Mutating a nanobody against an alpha-D-phosphohexomutase domain

The target is an alpha-D-phosphohexomutase C-terminal domain-containing protein, possibly just one domain of it.

Target sequence: MSAVIAPIDTRCRSGEINSRVAGIPSKLSQMEERYNDAQIDHLDGLTISYPDWWMNVRPSNTEPLLRLNVEGDTLALMEQHRDEALALIRS

Starting nanobody, numbered sequentially along the chain: QVQLVESGGGLVQSGDSLRLSCTASGRTSSIAFMGWYRQAPGKRRELVADISRSGRTIYADSVKGRFTISRDNTKDTVYLQMNSLKPEDTAVYYCNALTANEDGGYWGKGTQVTVSS

Modelled complex:
């Protein structure tokens, strides 16, 4: 498939990925530490932003789950950072 | 399944350097982090350093400034350059790989590093 034929895809999104975790506060703290060079905000869970990609990690209100969404300028960038975030979350 | 093979351990004197390497084989496409843990006699296994596929690193406080981790994604290989070695660094060093899937992580068999005073 040629990018010239398809509509311009300005963003590549992972969709929401849920993971069970043993301790939500400690996992969020670990992630914040590992991405401490990013722009970080807590307006809706934990949002970690770089110029060319970002992610949001939100706790479930009712279950021991973290919900990950990743967006990047390219598919490769999104998938790489999605996989790194998941490896940390699921460790 | 992923197999990890370490090399580069040995017996050295205080102040010497060593370079460890670990090569992953098998289904390596899902590996997001590779790194090193160590275990000295009578102690718990502890993180030394790890590095993500994108190059993000973390180091234990006890090795910062002396050890450097690096990664060659084309060879699925991670290196640990260990400078200014001390007797306290004596341990079995284990390669570790973390994946994005729910299979969890993988471990090598370990390589002995012994630093004599």

Nothing here was measured: all structures and outcomes are computational predictions.

The first variant was F33Y/D50T/E102M. In the starting nanobody, our initial reference, F33 lay against the target's E84 and L88, D50 formed a salt bridge with its R34, and E102 rested on its R90. The variant ranked far worse and could not be placed reliably on the target. Removing acids from beside target arginines may have hurt, as may the added hydroxyl near L88.

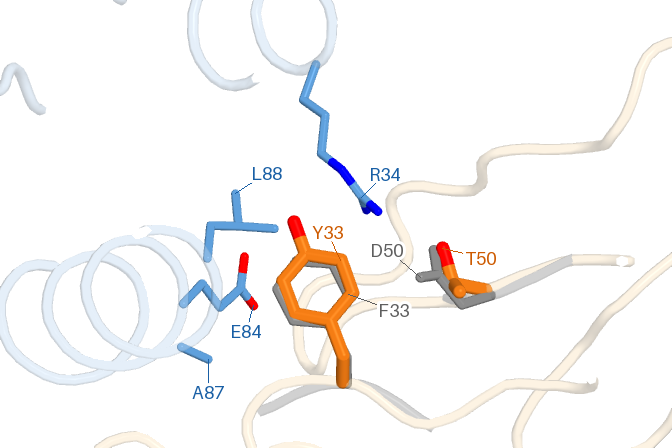
F33Y and D50T overlaid on the reference pose near target R34, E84 and L88, with old side chains gray, new ones orange and target residues blue. Only one of the repeated predictions is pictured each time, with dashes for its possible hydrogen bonds; the text goes by what most predictions agree on, which may be fewer bonds.

F33V/R53Y/I58V changed the same phenylalanine, along with R53, whose backbone hydrogen-bonded to target E84, and I58, which leaned on target R34. It ranked far worse, with no dependable binding mode. Both valines are smaller than the residues they replaced and may have left gaps.

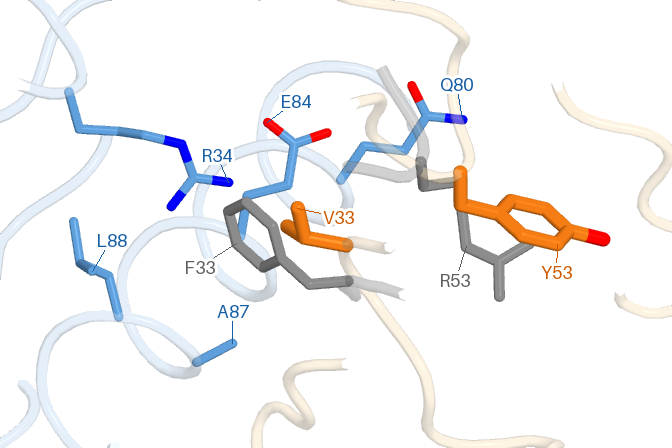
F33V and R53Y with target R34, Q80, E84 and L88.

A32Y/S52Y put large rings in place of two small residues touching target E84, with S52 also hydrogen-bonding to it. The ranking fell sharply and the model lost track of the pose. There was probably too little room for tyrosines around this helical glutamate.

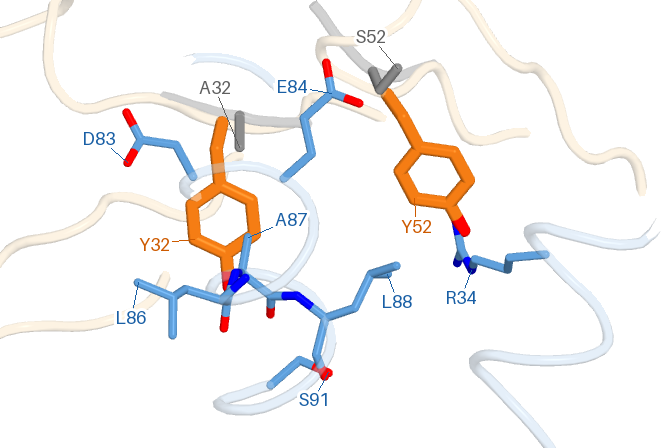
A32Y and S52Y overlaid on the reference pose near target D83, E84 and A87.

Next came R56L/L98I/T99H. R56, in CDR2, formed a salt bridge with target D37, lay against Y35, and hydrogen-bonded to Y50 and the backbone of R34. In CDR3, L98 touched target S91 and T99 grazed A87. This variant ranked far worse and its placement was uncertain. Leucine can supply none of arginine's polar bonds, making R56L the leading suspect.

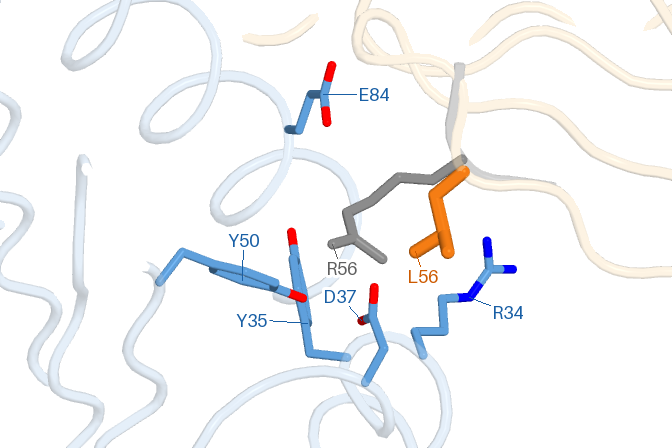
R56L overlaid on the reference pose near target R34, Y35, D37 and Y50.

A32L/R53K/S54A altered three neighbors of target E84. S54 hydrogen-bonded to it through both backbone and side chain, and also touched target Q80. The result ranked far worse, without a trustworthy pose. Losing the serine hydroxyl or crowding position 32 could each account for that.

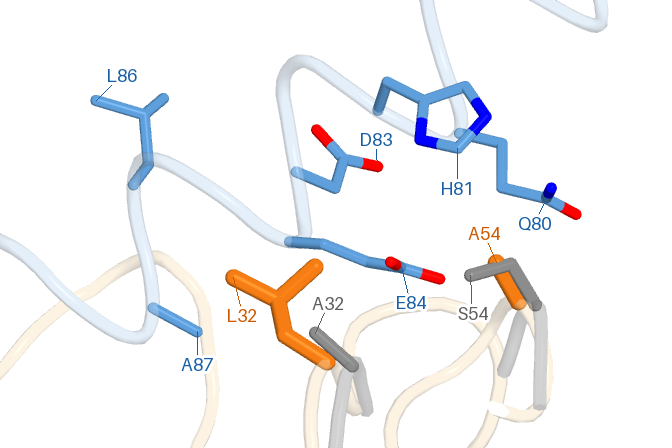
A32L and S54A overlaid on the reference pose near target Q80, D83 and E84.

A100L/E102A was confined to CDR3, where A100 sat against target D83 and made a backbone hydrogen bond to R90, the arginine that E102 touched. It too ranked far worse, and no clear complex emerged. A bulkier residue at 100 may have pushed the loop away, while the alanine removed a complementary charge.

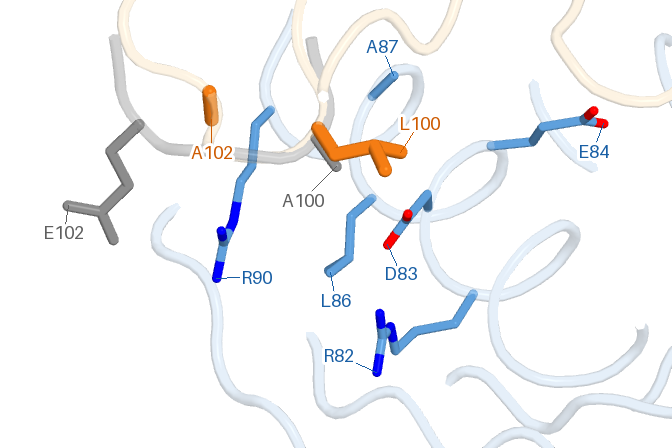
A100L and E102A overlaid on the reference pose near target D83, A87 and R90.

S54E/E102G replaced the serine bonded to target E84 and stripped away the side chain touching target R90. It ranked far below the reference, with the pose unresolved. Glutamate at 54 would set one negative charge beside another.

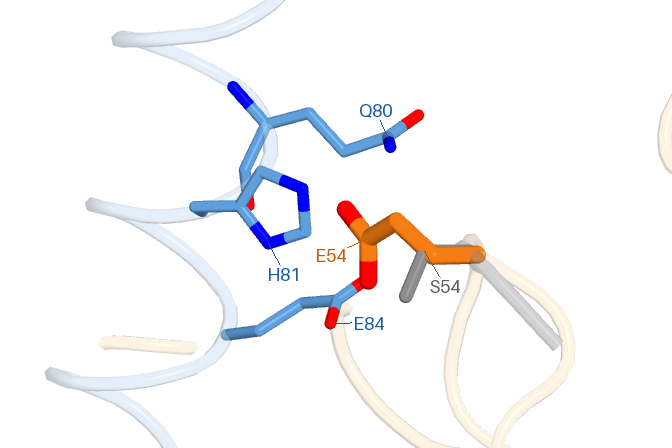
S54E overlaid on the reference pose near target Q80, H81 and E84.

S54H/L98F introduced rings at the serine beside target Q80 and E84 and at the leucine touching target S91. The variant ranked far worse and did not dock convincingly. Histidine can donate a hydrogen bond, but probably not from where the short serine did.

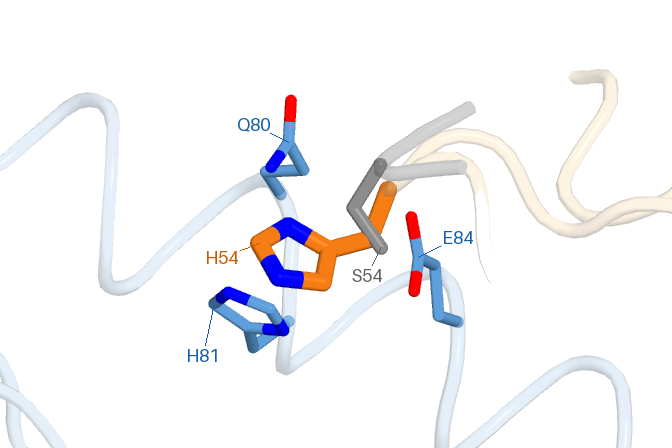
S54H overlaid on the reference pose near target Q80, H81 and E84.

S54E/E102D paired the glutamate near target E84 with a shorter acid at the contact with target R90. It ranked worse, though by less than S54E/E102G. The two differed only at 102, hinting that an acid suits that spot better than glycine, but neither gave a reliable structure.

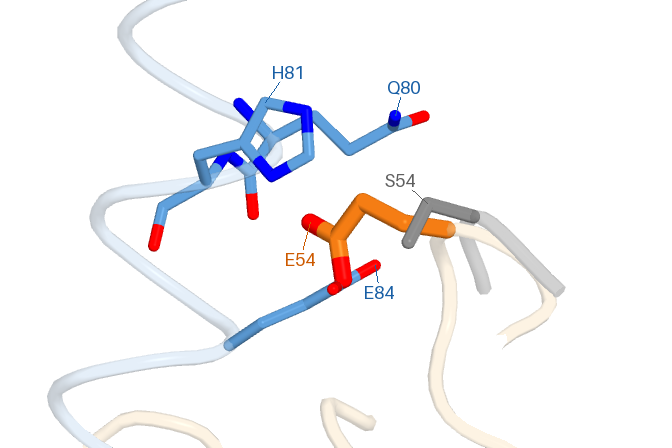
S54E, from the variant with E102D, overlaid on the reference pose near target Q80, H81 and E84.

In S30K/D50Q/N101D, the old S30 had no lasting contact, D50 held the salt bridge to target R34, and N101 only brushed target R90. This variant ranked better and became the reference. Q50 kept hold of R34 through a hydrogen bond, K30 made no consistent contact, and D101 still just brushed R90. A negative charge near that arginine may have helped, but the contacts do not explain the gain.

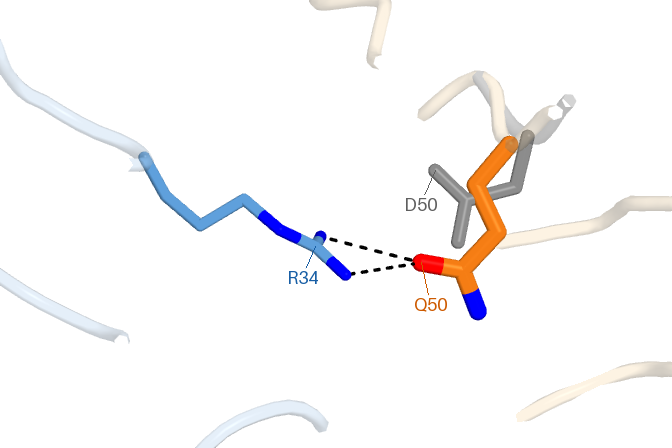
D50Q beside target R34.

On this new background, S52L/L98F/D101P changed the serine bonded to target E84, the leucine on S91 and the aspartate near R90. It ranked far worse, leaving the binding mode in doubt. Leucine has no hydroxyl to offer E84, and proline may have distorted CDR3.

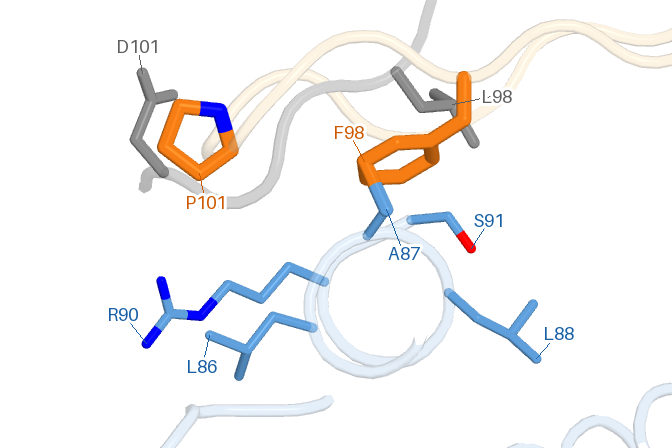
L98F and D101P with target A87, R90 and S91.

A32L/R56F enlarged the alanine against target E84 and replaced the arginine linking target R34, Y35, D37 and Y50. The ranking dropped steeply, and no credible pose was found. Phenylalanine could in principle stack with the tyrosines, but it cannot replace the salt bridge or hydrogen bonds.

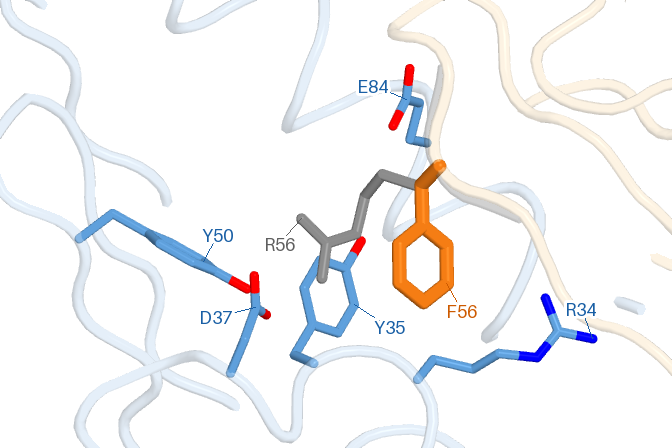
R56F overlaid on the reference pose near target R34, Y35, D37 and Y50.

Q50D/I58L changed two residues facing target R34: Q50 hydrogen-bonded to it and I58 lay against it. The variant ranked far better and took over as the reference. D50 restored the salt bridge, and L58 kept the contact with R34. Elsewhere, the nanobody's F33 lost a contact with target A87, and its K30 came close to the similarly charged target R82. The restored charge pair is a plausible contributor, though the leucine's share is unknown. It also suggests that the earlier gain may have come despite D50Q.

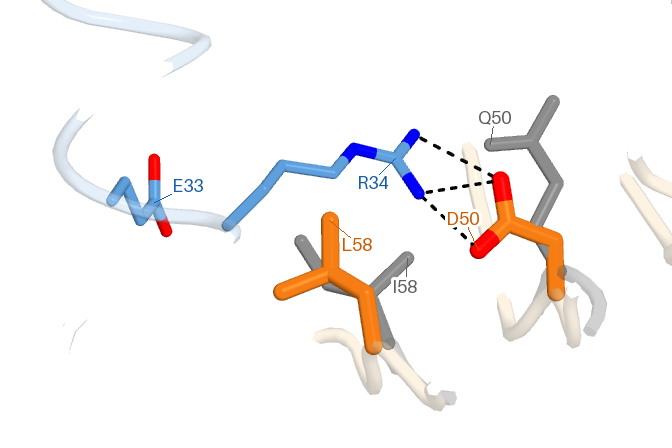
Q50D and I58L with target E33 and R34.

R56A/L98R cut back the arginine bridging to target D37 and placed a new one at the contact with target S91. It ranked far worse, with no settled position on the target. Alanine would give up the side-chain network at 56, and R98 might be repelled by target R90.

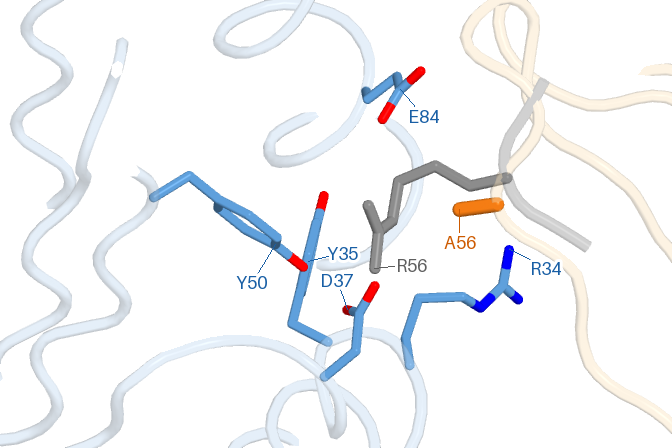
R56A with target R34, Y35, D37 and Y50.

S52D/D101N put an acid in place of the serine bonded to target E84 and neutralized the aspartate near target R90. This one ranked far worse, and its pose was unreliable. Since the starting design had docked with N101, repulsion between D52 and E84 seems the likelier cause.

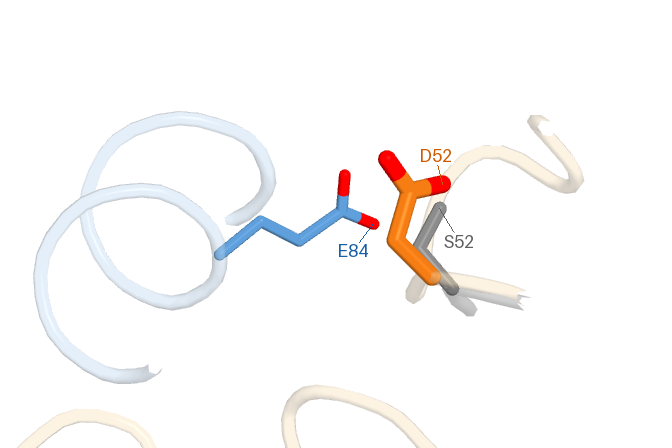
S52D overlaid on the reference pose near target E84.

L58K/T99Y replaced the leucine lying against target R34 and the threonine grazing target A87. It ranked better and was carried forward as the reference. K58 still lay against R34 despite their shared positive charge, and Y99 made only slight contact with A87. The nanobody's G104 gained a backbone-to-backbone hydrogen bond with target R90, while K30 no longer sat close to target R82 and A32 lost its contact with target E84. A subtle repositioning of CDR3 could explain the gain, but neither mutation was tested alone.

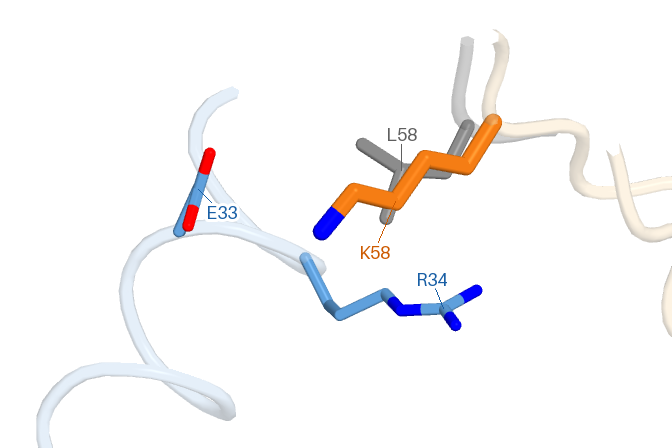
L58K with target E33 and R34.

S54F/K58N/D101Q altered the contacts with target Q80 and E84, with R34, and, more faintly, with R90. The variant ranked far worse and could not be positioned with confidence. Phenylalanine adds bulk and removes the hydroxyl at 54, which may have been enough by itself.

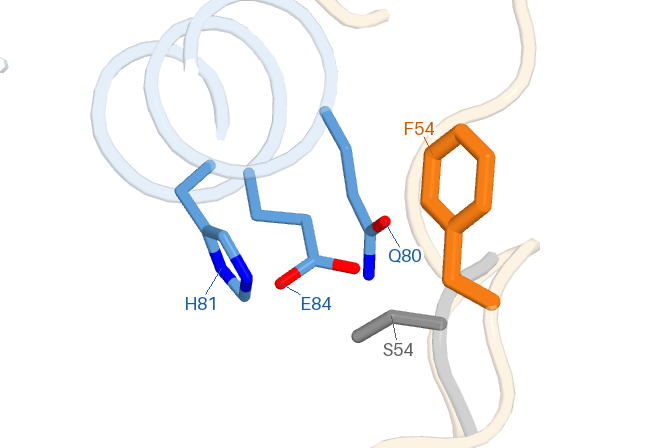
S54F with target Q80, H81 and E84.

D50N/S54T/L98N changed the acid paired with target R34, the serine bonded to E84 and the leucine against S91. It ranked far worse, again without a dependable pose. Threonine keeps a hydroxyl, but its extra methyl may not fit. A neutral residue had been tolerated at 50, so the lost charge is probably not the whole story.

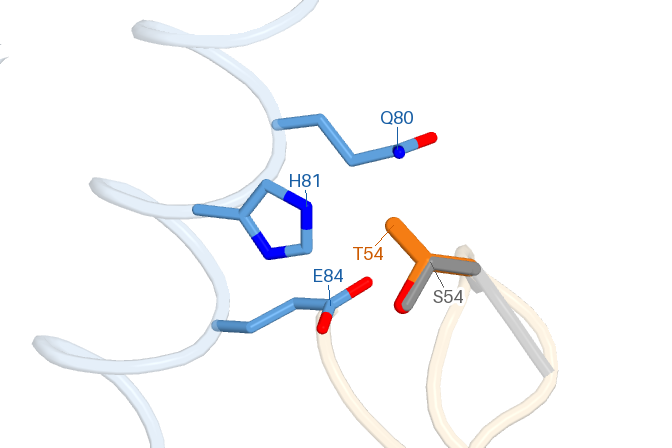
S54T overlaid on the reference pose near target Q80, H81 and E84.

The best design overall was the reference established by L58K/T99Y. It carried S30K/I58K/T99Y/N101D relative to the start, ranked far better than that design, and had a confidently predicted interface.

Its sequence: QVQLVESGGGLVQSGDSLRLSCTASGRTSKIAFMGWYRQAPGKRRELVADISRSGRTKYADSVKGRFTISRDNTKDTVYLQMNSLKPEDTAVYYCNALYADEDGGYWGKGTQVTVSS

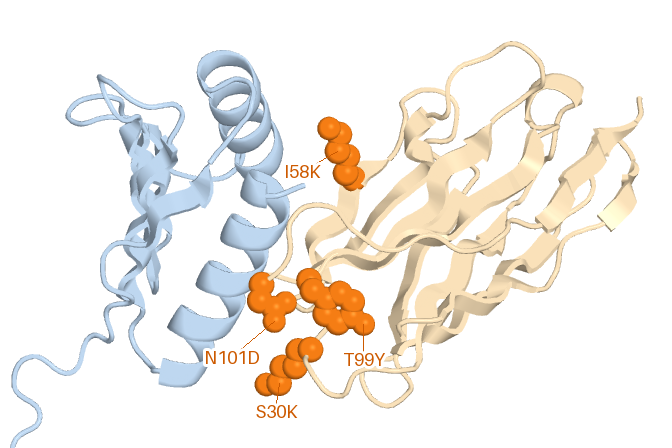
The whole final complex, with the target pale blue, the nanobody pale orange and side chains that differ from the start shown as orange spheres.

The predictions favor a binder that surrounds the target's helical E84 with small hydrogen-bond donors: serines at 52 and 54, backed by the backbones of 53 and 54. F33 adds an aromatic surface against target E84 and L88. Nearby, they favor arginine at 56 to engage target R34, Y35, D37 and Y50, and aspartate at 50 to pair with R34. Position 58 is more flexible, with isoleucine, leucine and lysine all able to lie along R34.

In CDR3, the favored arrangement has leucine at 98 against target S91, a small residue at 100 against D83, and backbone hydrogen bonds from A100 and G104 to R90. K30, Y99 and D101 accompanied gains, but made little direct contact and have no established individual role.

The predictions argue against bulk at 32, 52 and 54, acids beside target E84, and nonpolar replacements for R56. Every variant that changed 32, 33, 52, 53, 54, 56, 98, 100 or 102 ranked worse, although mutations always came in groups, so some of those positions may be more forgiving than they appear.